# Mutating a nanobody against a PapB/FocB family regulator

The target was a PapB/FocB family fimbrial expression transcriptional regulator from Escherichia coli.

Target sequence: MDIQNRNKTYLNLLTSKHSMIYLSRGGVGHDHFWLLTELTSIRSEKMIRALYDYFVSGYLRSEICDMHGVSQSNLSLSIKKIQHTYKIVKALEHLN

Starting nanobody sequence: QVQLQESGGGLVQPGGSLRLSCAASGRLYSVALMSWFRQAPGKEREFVAVALRSRGRSFYADSVQGRFTVSRDDAKNTVYLQMNSLKPEDTAVYYCAIIDRDPDGELGLYWGQGTQVTVSS

All structures and binding changes described here were computed by a model, not measured.

## The CDR loops at the target surface

The first step put isoleucine in place of Arg57 and asparagine in place of Leu107 (nanobody residues, numbered sequentially), and the design ranked far lower. Arg57 in CDR2 had rested against target Trp34, and Leu107 in CDR3 against target Ile88. The mutant could not be placed reliably on the target, leaving no new contacts to interpret. The starting design remained the incumbent, the best so far.

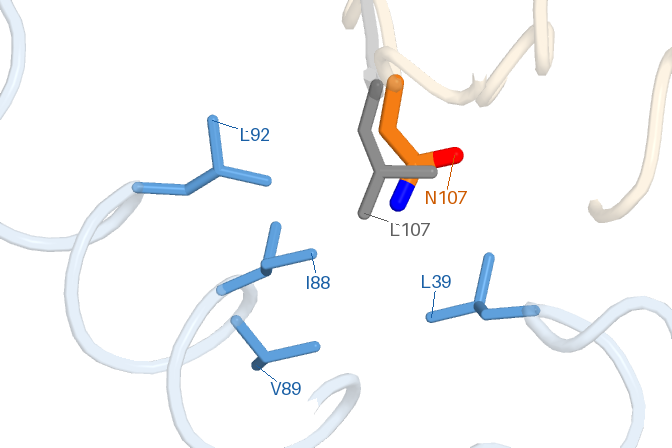
Asparagine in place of Leu107 near target Ile88, Val89 and Leu92, with the old side chain gray, the new one orange and target residues blue. These views use one predicted model apiece and draw its polar contacts as dashes; a bond that most other predictions lack is treated as absent in the text.

Next, isoleucine in place of Leu33 accompanied asparagine in place of Leu107. Predicted affinity decreased sharply. Leu33 in CDR1 had touched target Leu35, Glu38 and Leu39, but again no dependable complex emerged. The shared mutation cast suspicion on a polar residue at 107, although neither step isolated it.

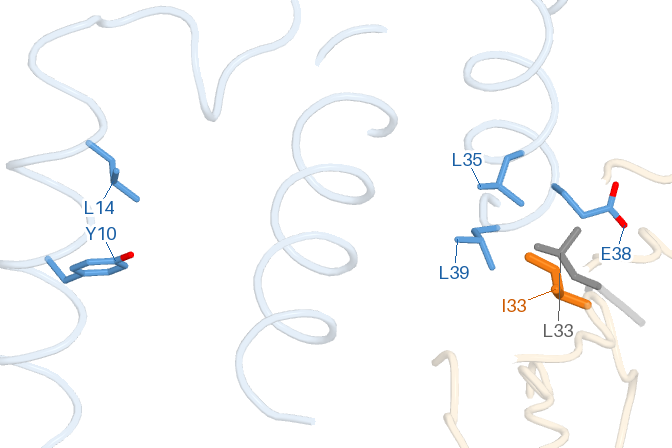
Isoleucine in place of Leu33, with target Leu35, Glu38 and Leu39.

Lysine in place of Arg53, with proline in place of Leu109, was predicted to be severely damaging. Arg53 had hydrogen-bonded to target Glu38 through its backbone, which lysine could also do, while Leu109 in CDR3 had lain against target Asn7 and Tyr10. Proline restricts the backbone and seemed the likelier cause, but the mutant's placement was too uncertain to tell.

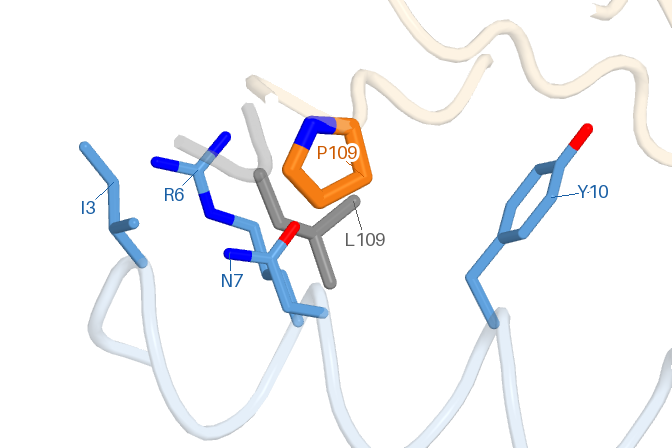
Proline in place of Leu109, with target Arg6, Asn7 and Tyr10.

## Around target Glu38 and Leu39

With arginine in place of Ala32 and methionine in place of Arg57, the design came out far ahead in the prediction and became the incumbent. Ala32 in CDR1 had simply touched target Glu38 and Leu39. Arginine formed a salt bridge with Glu38 and a hydrogen bond to its backbone, despite the like charge of target Arg43 nearby. Met57 kept the contact with target Trp34, which binder Arg55 now also reached, while binder Leu107 left target Ile88. The new polar bonds were a plausible source of the gain, though the two mutations were not separated.

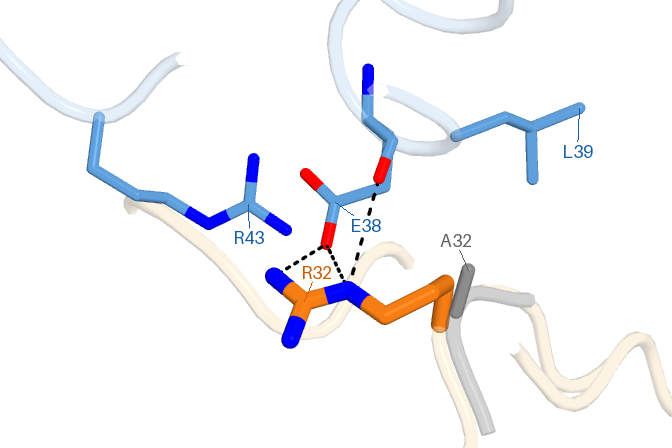
Arginine in place of Ala32, with target Glu38, Leu39 and Arg43.

Leucine in place of both Arg32 and Met57 ranked lower, and neither was kept. Leu57 still met target Trp34. Leu32 touched target Glu38 and Leu39 much as alanine had, without the salt bridge or hydrogen bond, suggesting that nonpolar bulk could not replace arginine's polar tip.

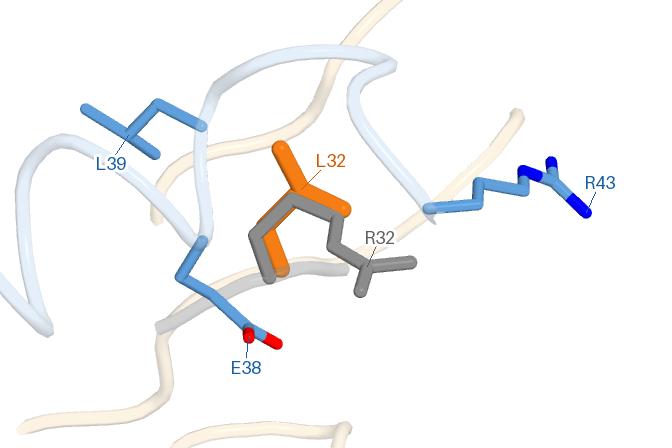
Leucine in place of Arg32, with target Glu38, Leu39 and Arg43.

Predicted affinity increased with serine in place of Met34 and threonine in place of Ser54, and both joined the incumbent. Binder position 34, in CDR1, had no stable target contact either way. In CDR2, Thr54 preserved serine's hydrogen bonds to target Glu38 and added packing against it, presumably through its extra methyl group. Binder Arg32 exchanged its salt bridge for a hydrogen bond to the backbone of target Thr40, and binder Leu107 regained target Ile88. Either mutation could have been responsible.

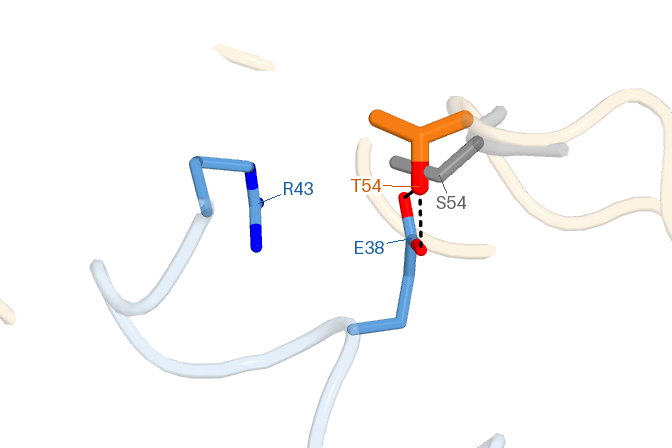
Threonine in place of Ser54, with target Glu38 and Arg43.

Asparagine in place of Leu33, together with lysine in place of Phe59, was expected to reduce affinity. Both original residues had touched target Leu35, with Phe59 in CDR2 also covering target Asp31 and Trp34. The nanobody now sat differently: Asn33 met target Tyr10, and Lys59 had no lasting partner. Losing two hydrophobic side chains probably undermined the original arrangement.

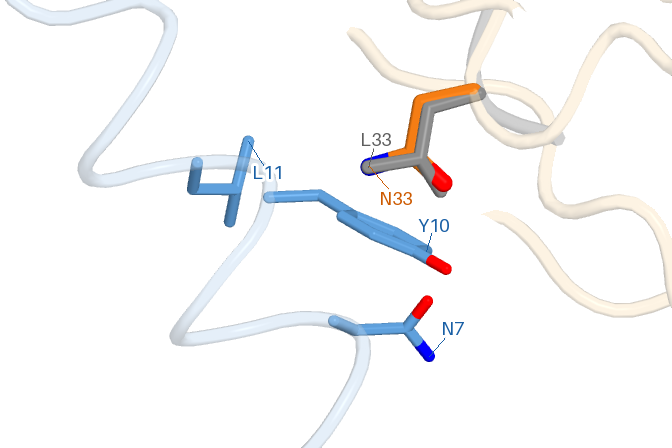
Asparagine in place of Leu33 near target Asn7, Tyr10 and Leu11, with the old binder laid onto the new pose.

## CDR3 and its surroundings

Serine in place of Asp102 was predicted to be advantageous and was carried forward. Neither side chain made consistent contact with the target. The mutation removed a negative charge from CDR3, but the contacts did not explain the improvement.

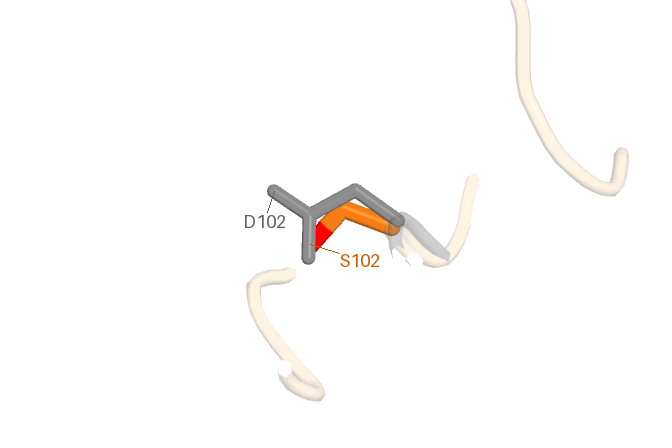
Serine in place of Asp102, with no target residue close enough to draw.

Tyrosine in place of Leu109 came out far behind this new incumbent in the prediction. Leucine had nestled among target Asn7, Tyr10 and Leu92, whereas tyrosine touched target Asn96 instead. Framework Trp111 also lost its hydrogen bond to target Asn7. The longer, rigid side chain apparently fitted poorly where leucine had been.

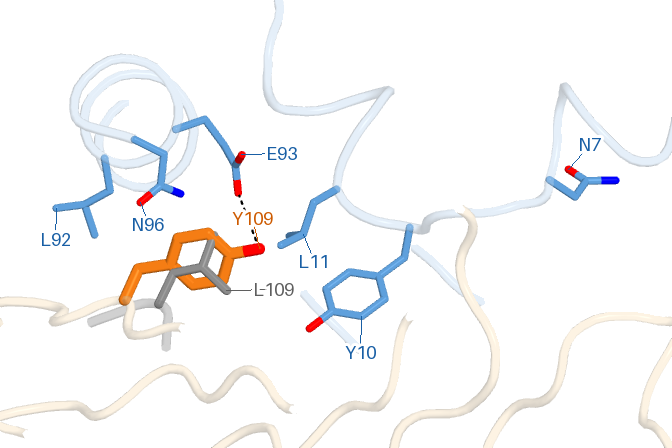
Tyrosine in place of Leu109, with target Asn7, Tyr10, Leu92 and Asn96.

A step combining valine in place of Leu52 with tryptophan in place of Leu109 ranked much lower. Tryptophan retained leucine's partners and added target Leu11, Leu14 and Val89. In CDR2, however, the shorter Val52 lost target Trp34 and Leu35, keeping only Glu38, and binder Arg32 lost its bond to target Thr40. A gap at 52, crowding at 109 or both could have been at fault. More contacts at one position did not guarantee a better design.

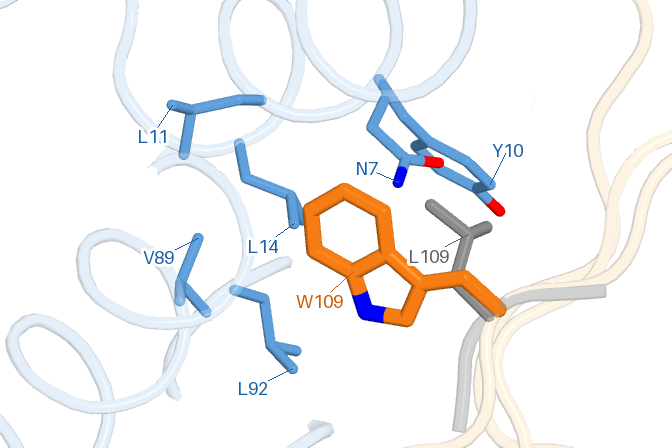
Tryptophan in place of Leu109, with target Tyr10, Leu11, Leu14, Val89 and Leu92.

## From target Asp31 to Ser41

Arginine in place of Phe59 caused a large decrease in predicted affinity. It formed a salt bridge with target Asp31 but gave up the ring's contacts with target Trp34 and Leu35, and binder Leu109 slipped away from target Asn7. Covering the hydrophobic patch appeared to be worth more than pairing charges at its edge.

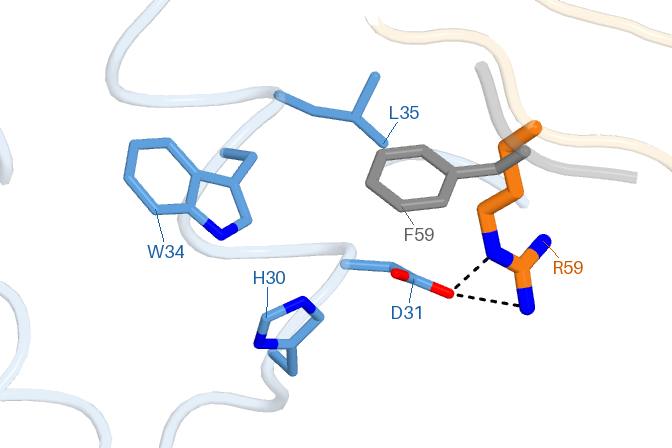
Arginine in place of Phe59, with target Asp31, Trp34 and Leu35.

Phenylalanine in place of Met57 was predicted to be tolerated, with no clear gain, so methionine stayed. The ring leaned on target Trp34 as methionine had, while binder Thr54 lost its packing against target Glu38. An aromatic partner for Trp34 seemed to offer no net benefit here.

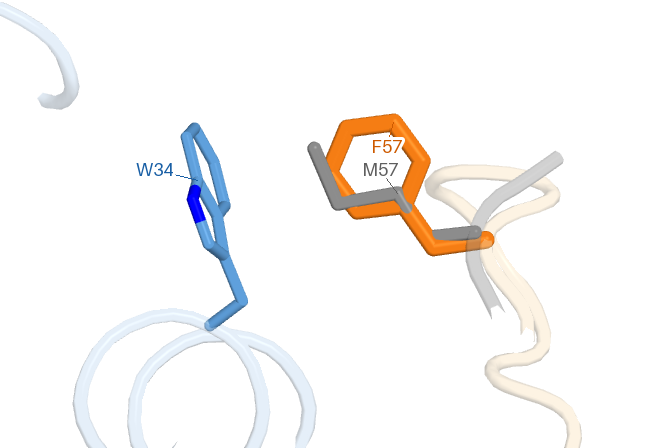
Phenylalanine in place of Met57, with target Trp34.

Lysine in place of Arg101 ranked about level with the incumbent, which was retained. This CDR3 residue still hydrogen-bonded to the backbone of target Leu39 but no longer touched target Thr40 and Ser41, and binder Ile99 lost contact with Leu39. The hydrogen bond may have mattered more than the surrounding packing.

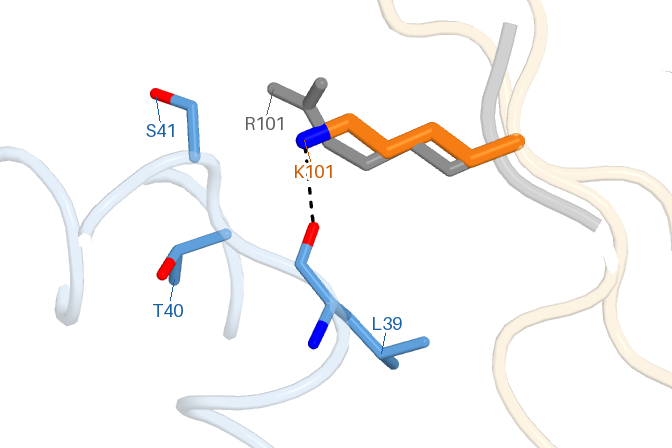
Lysine in place of Arg101, with target Leu39, Thr40 and Ser41.

## Across the face from target Tyr10 to Glu45

Isoleucine in place of Ser35 was expected to reduce affinity greatly. The CDR1 serine had sat against target Tyr10 and hydrogen-bonded to it; isoleucine held no persistent contact. In the binder's framework, Phe37 lost target Thr9 and Tyr10, and Phe47 lost target Leu13. A branched side chain with no hydroxyl probably both removed the bond and pushed the surfaces apart.

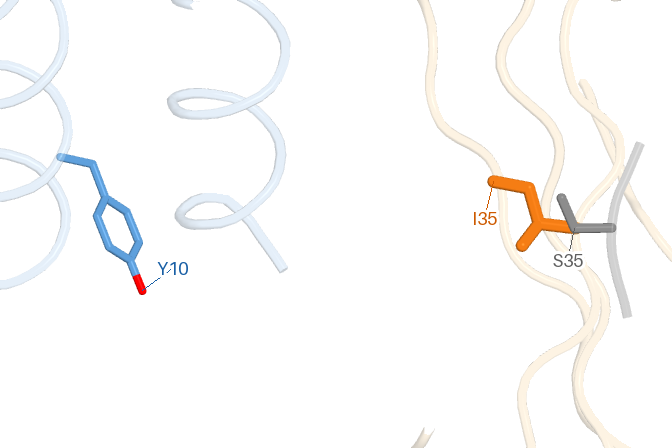
Isoleucine in place of Ser35, with target Tyr10.

The prediction put asparagine in place of Val50, plus tyrosine in place of Arg55, far behind. Both positions lay in CDR2. Asn50 still touched target Leu35, but now set a polar amide against that nonpolar side chain. Tyr55 contacted target Trp34, Glu45 and Ile48, yet lacked arginine's salt bridge with Glu45. Either change in chemistry could have accounted for the drop.

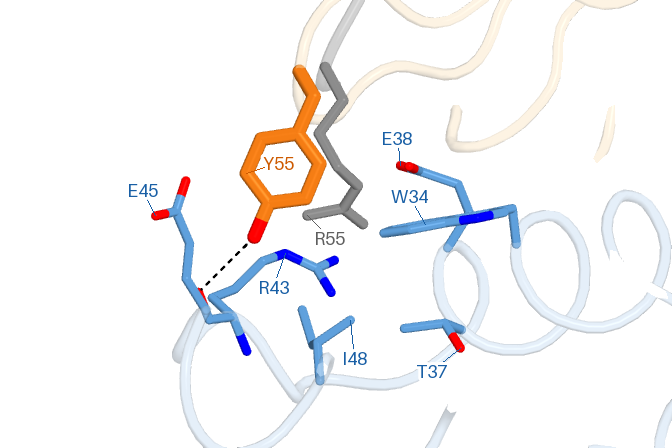
Tyrosine in place of Arg55, with target Trp34, Glu45 and Ile48.

Valine in place of Ser35 and serine in place of Leu109 were together predicted to be highly damaging. Val35 touched target Leu13 instead of bonding to Tyr10, and the small Ser109 only grazed target Asn7 and Tyr10. Binder Trp111 lost its bond to Asn7. A new backbone hydrogen bond from binder Ile98 to Tyr10 was apparently too little compensation.

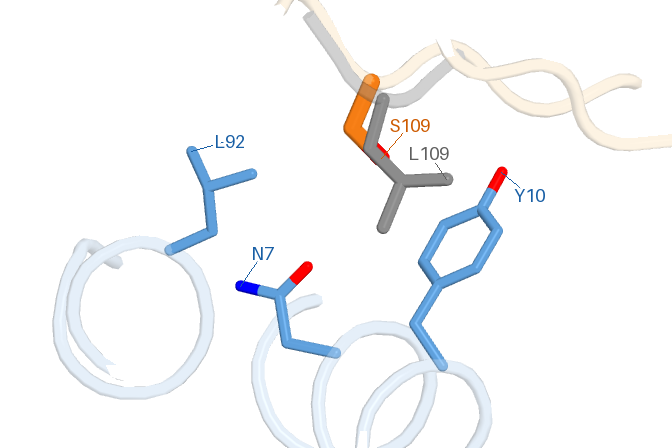
Serine in place of Leu109, with target Asn7, Tyr10 and Leu92.

With glutamine in place of Arg55 and proline in place of Phe59, predicted affinity decreased steeply. Gln55 kept neither the salt bridge to target Glu45 nor the contact with target Trp34, and Pro59 reached only target Asp31. Binder Leu52 also lost target Leu35. Uncovering the hydrophobic patch and breaking the charge pair may both have contributed.

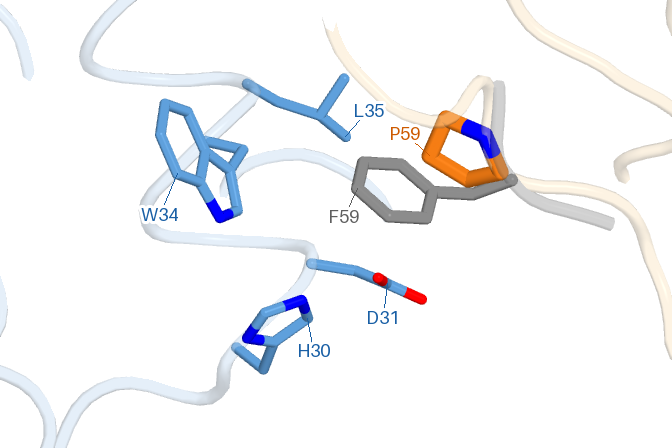
Proline in place of Phe59, with target Asp31, Trp34 and Leu35.

Leucine in place of Arg32, this time alone, ranked far lower than the incumbent. It still touched target Glu38 and Leu39, but its side chain could not hydrogen-bond to the backbone of target Glu38 and Thr40. Binder Ile99 also lost Leu39. This step isolated position 32 and supported the inference that arginine's value lay in its polar interactions.

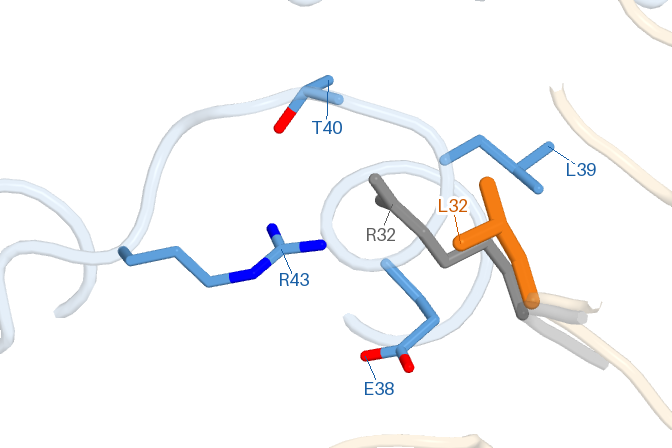
Leucine in place of Arg32, with target Glu38, Leu39, Thr40 and Arg43.

## The whole interface

The best design ranked far higher than the start. It carried arginine in place of Ala32, serine in place of Met34, threonine in place of Ser54, methionine in place of Arg57 and serine in place of Asp102, and its interface was predicted with confidence.

Final nanobody sequence: QVQLQESGGGLVQPGGSLRLSCAASGRLYSVRLSSWFRQAPGKEREFVAVALRTRGMSFYADSVQGRFTVSRDDAKNTVYLQMNSLKPEDTAVYYCAIIDRSPDGELGLYWGQGTQVTVSS

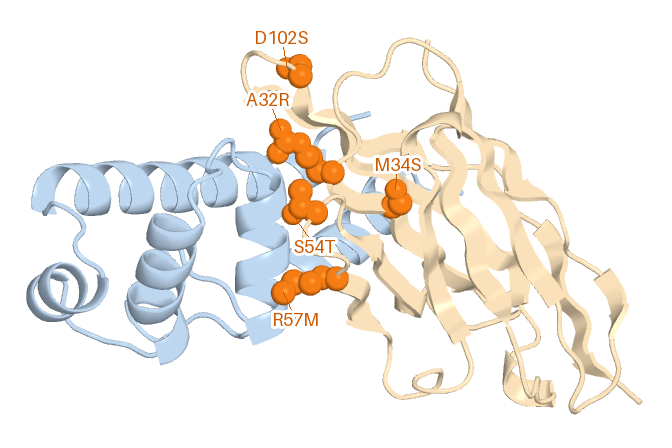
The final complex, with the target pale blue, the binder pale orange and side chains that differ from the start as orange spheres.

Along target Glu38 to Thr40, the predictions favored hydrogen-bond donors: arginine at binder position 32, a hydroxyl at 54, and arginine or lysine at 101. Over target Trp34 and Leu35, they favored hydrophobic cover, most clearly from binder Phe59, with methionine or phenylalanine serving similarly at 57. Binder Leu33, Val50, Leu52 and Leu107, and the salt bridge from Arg55 to target Glu45, also appeared worth keeping, though they were changed only in pairs. Around target Tyr10, the preferred residues were a small, hydrogen-bonding serine at binder position 35 and a medium-sized leucine at 109, accompanied by framework Phe37 and Trp111.

The predictions disfavored branched nonpolar residues at 35, leucine at 32, positive charge at 59 and every design that replaced Leu109. Overall, they favored adding polar bonds near target Glu38 while preserving the close fit around target Tyr10, Trp34 and Leu35.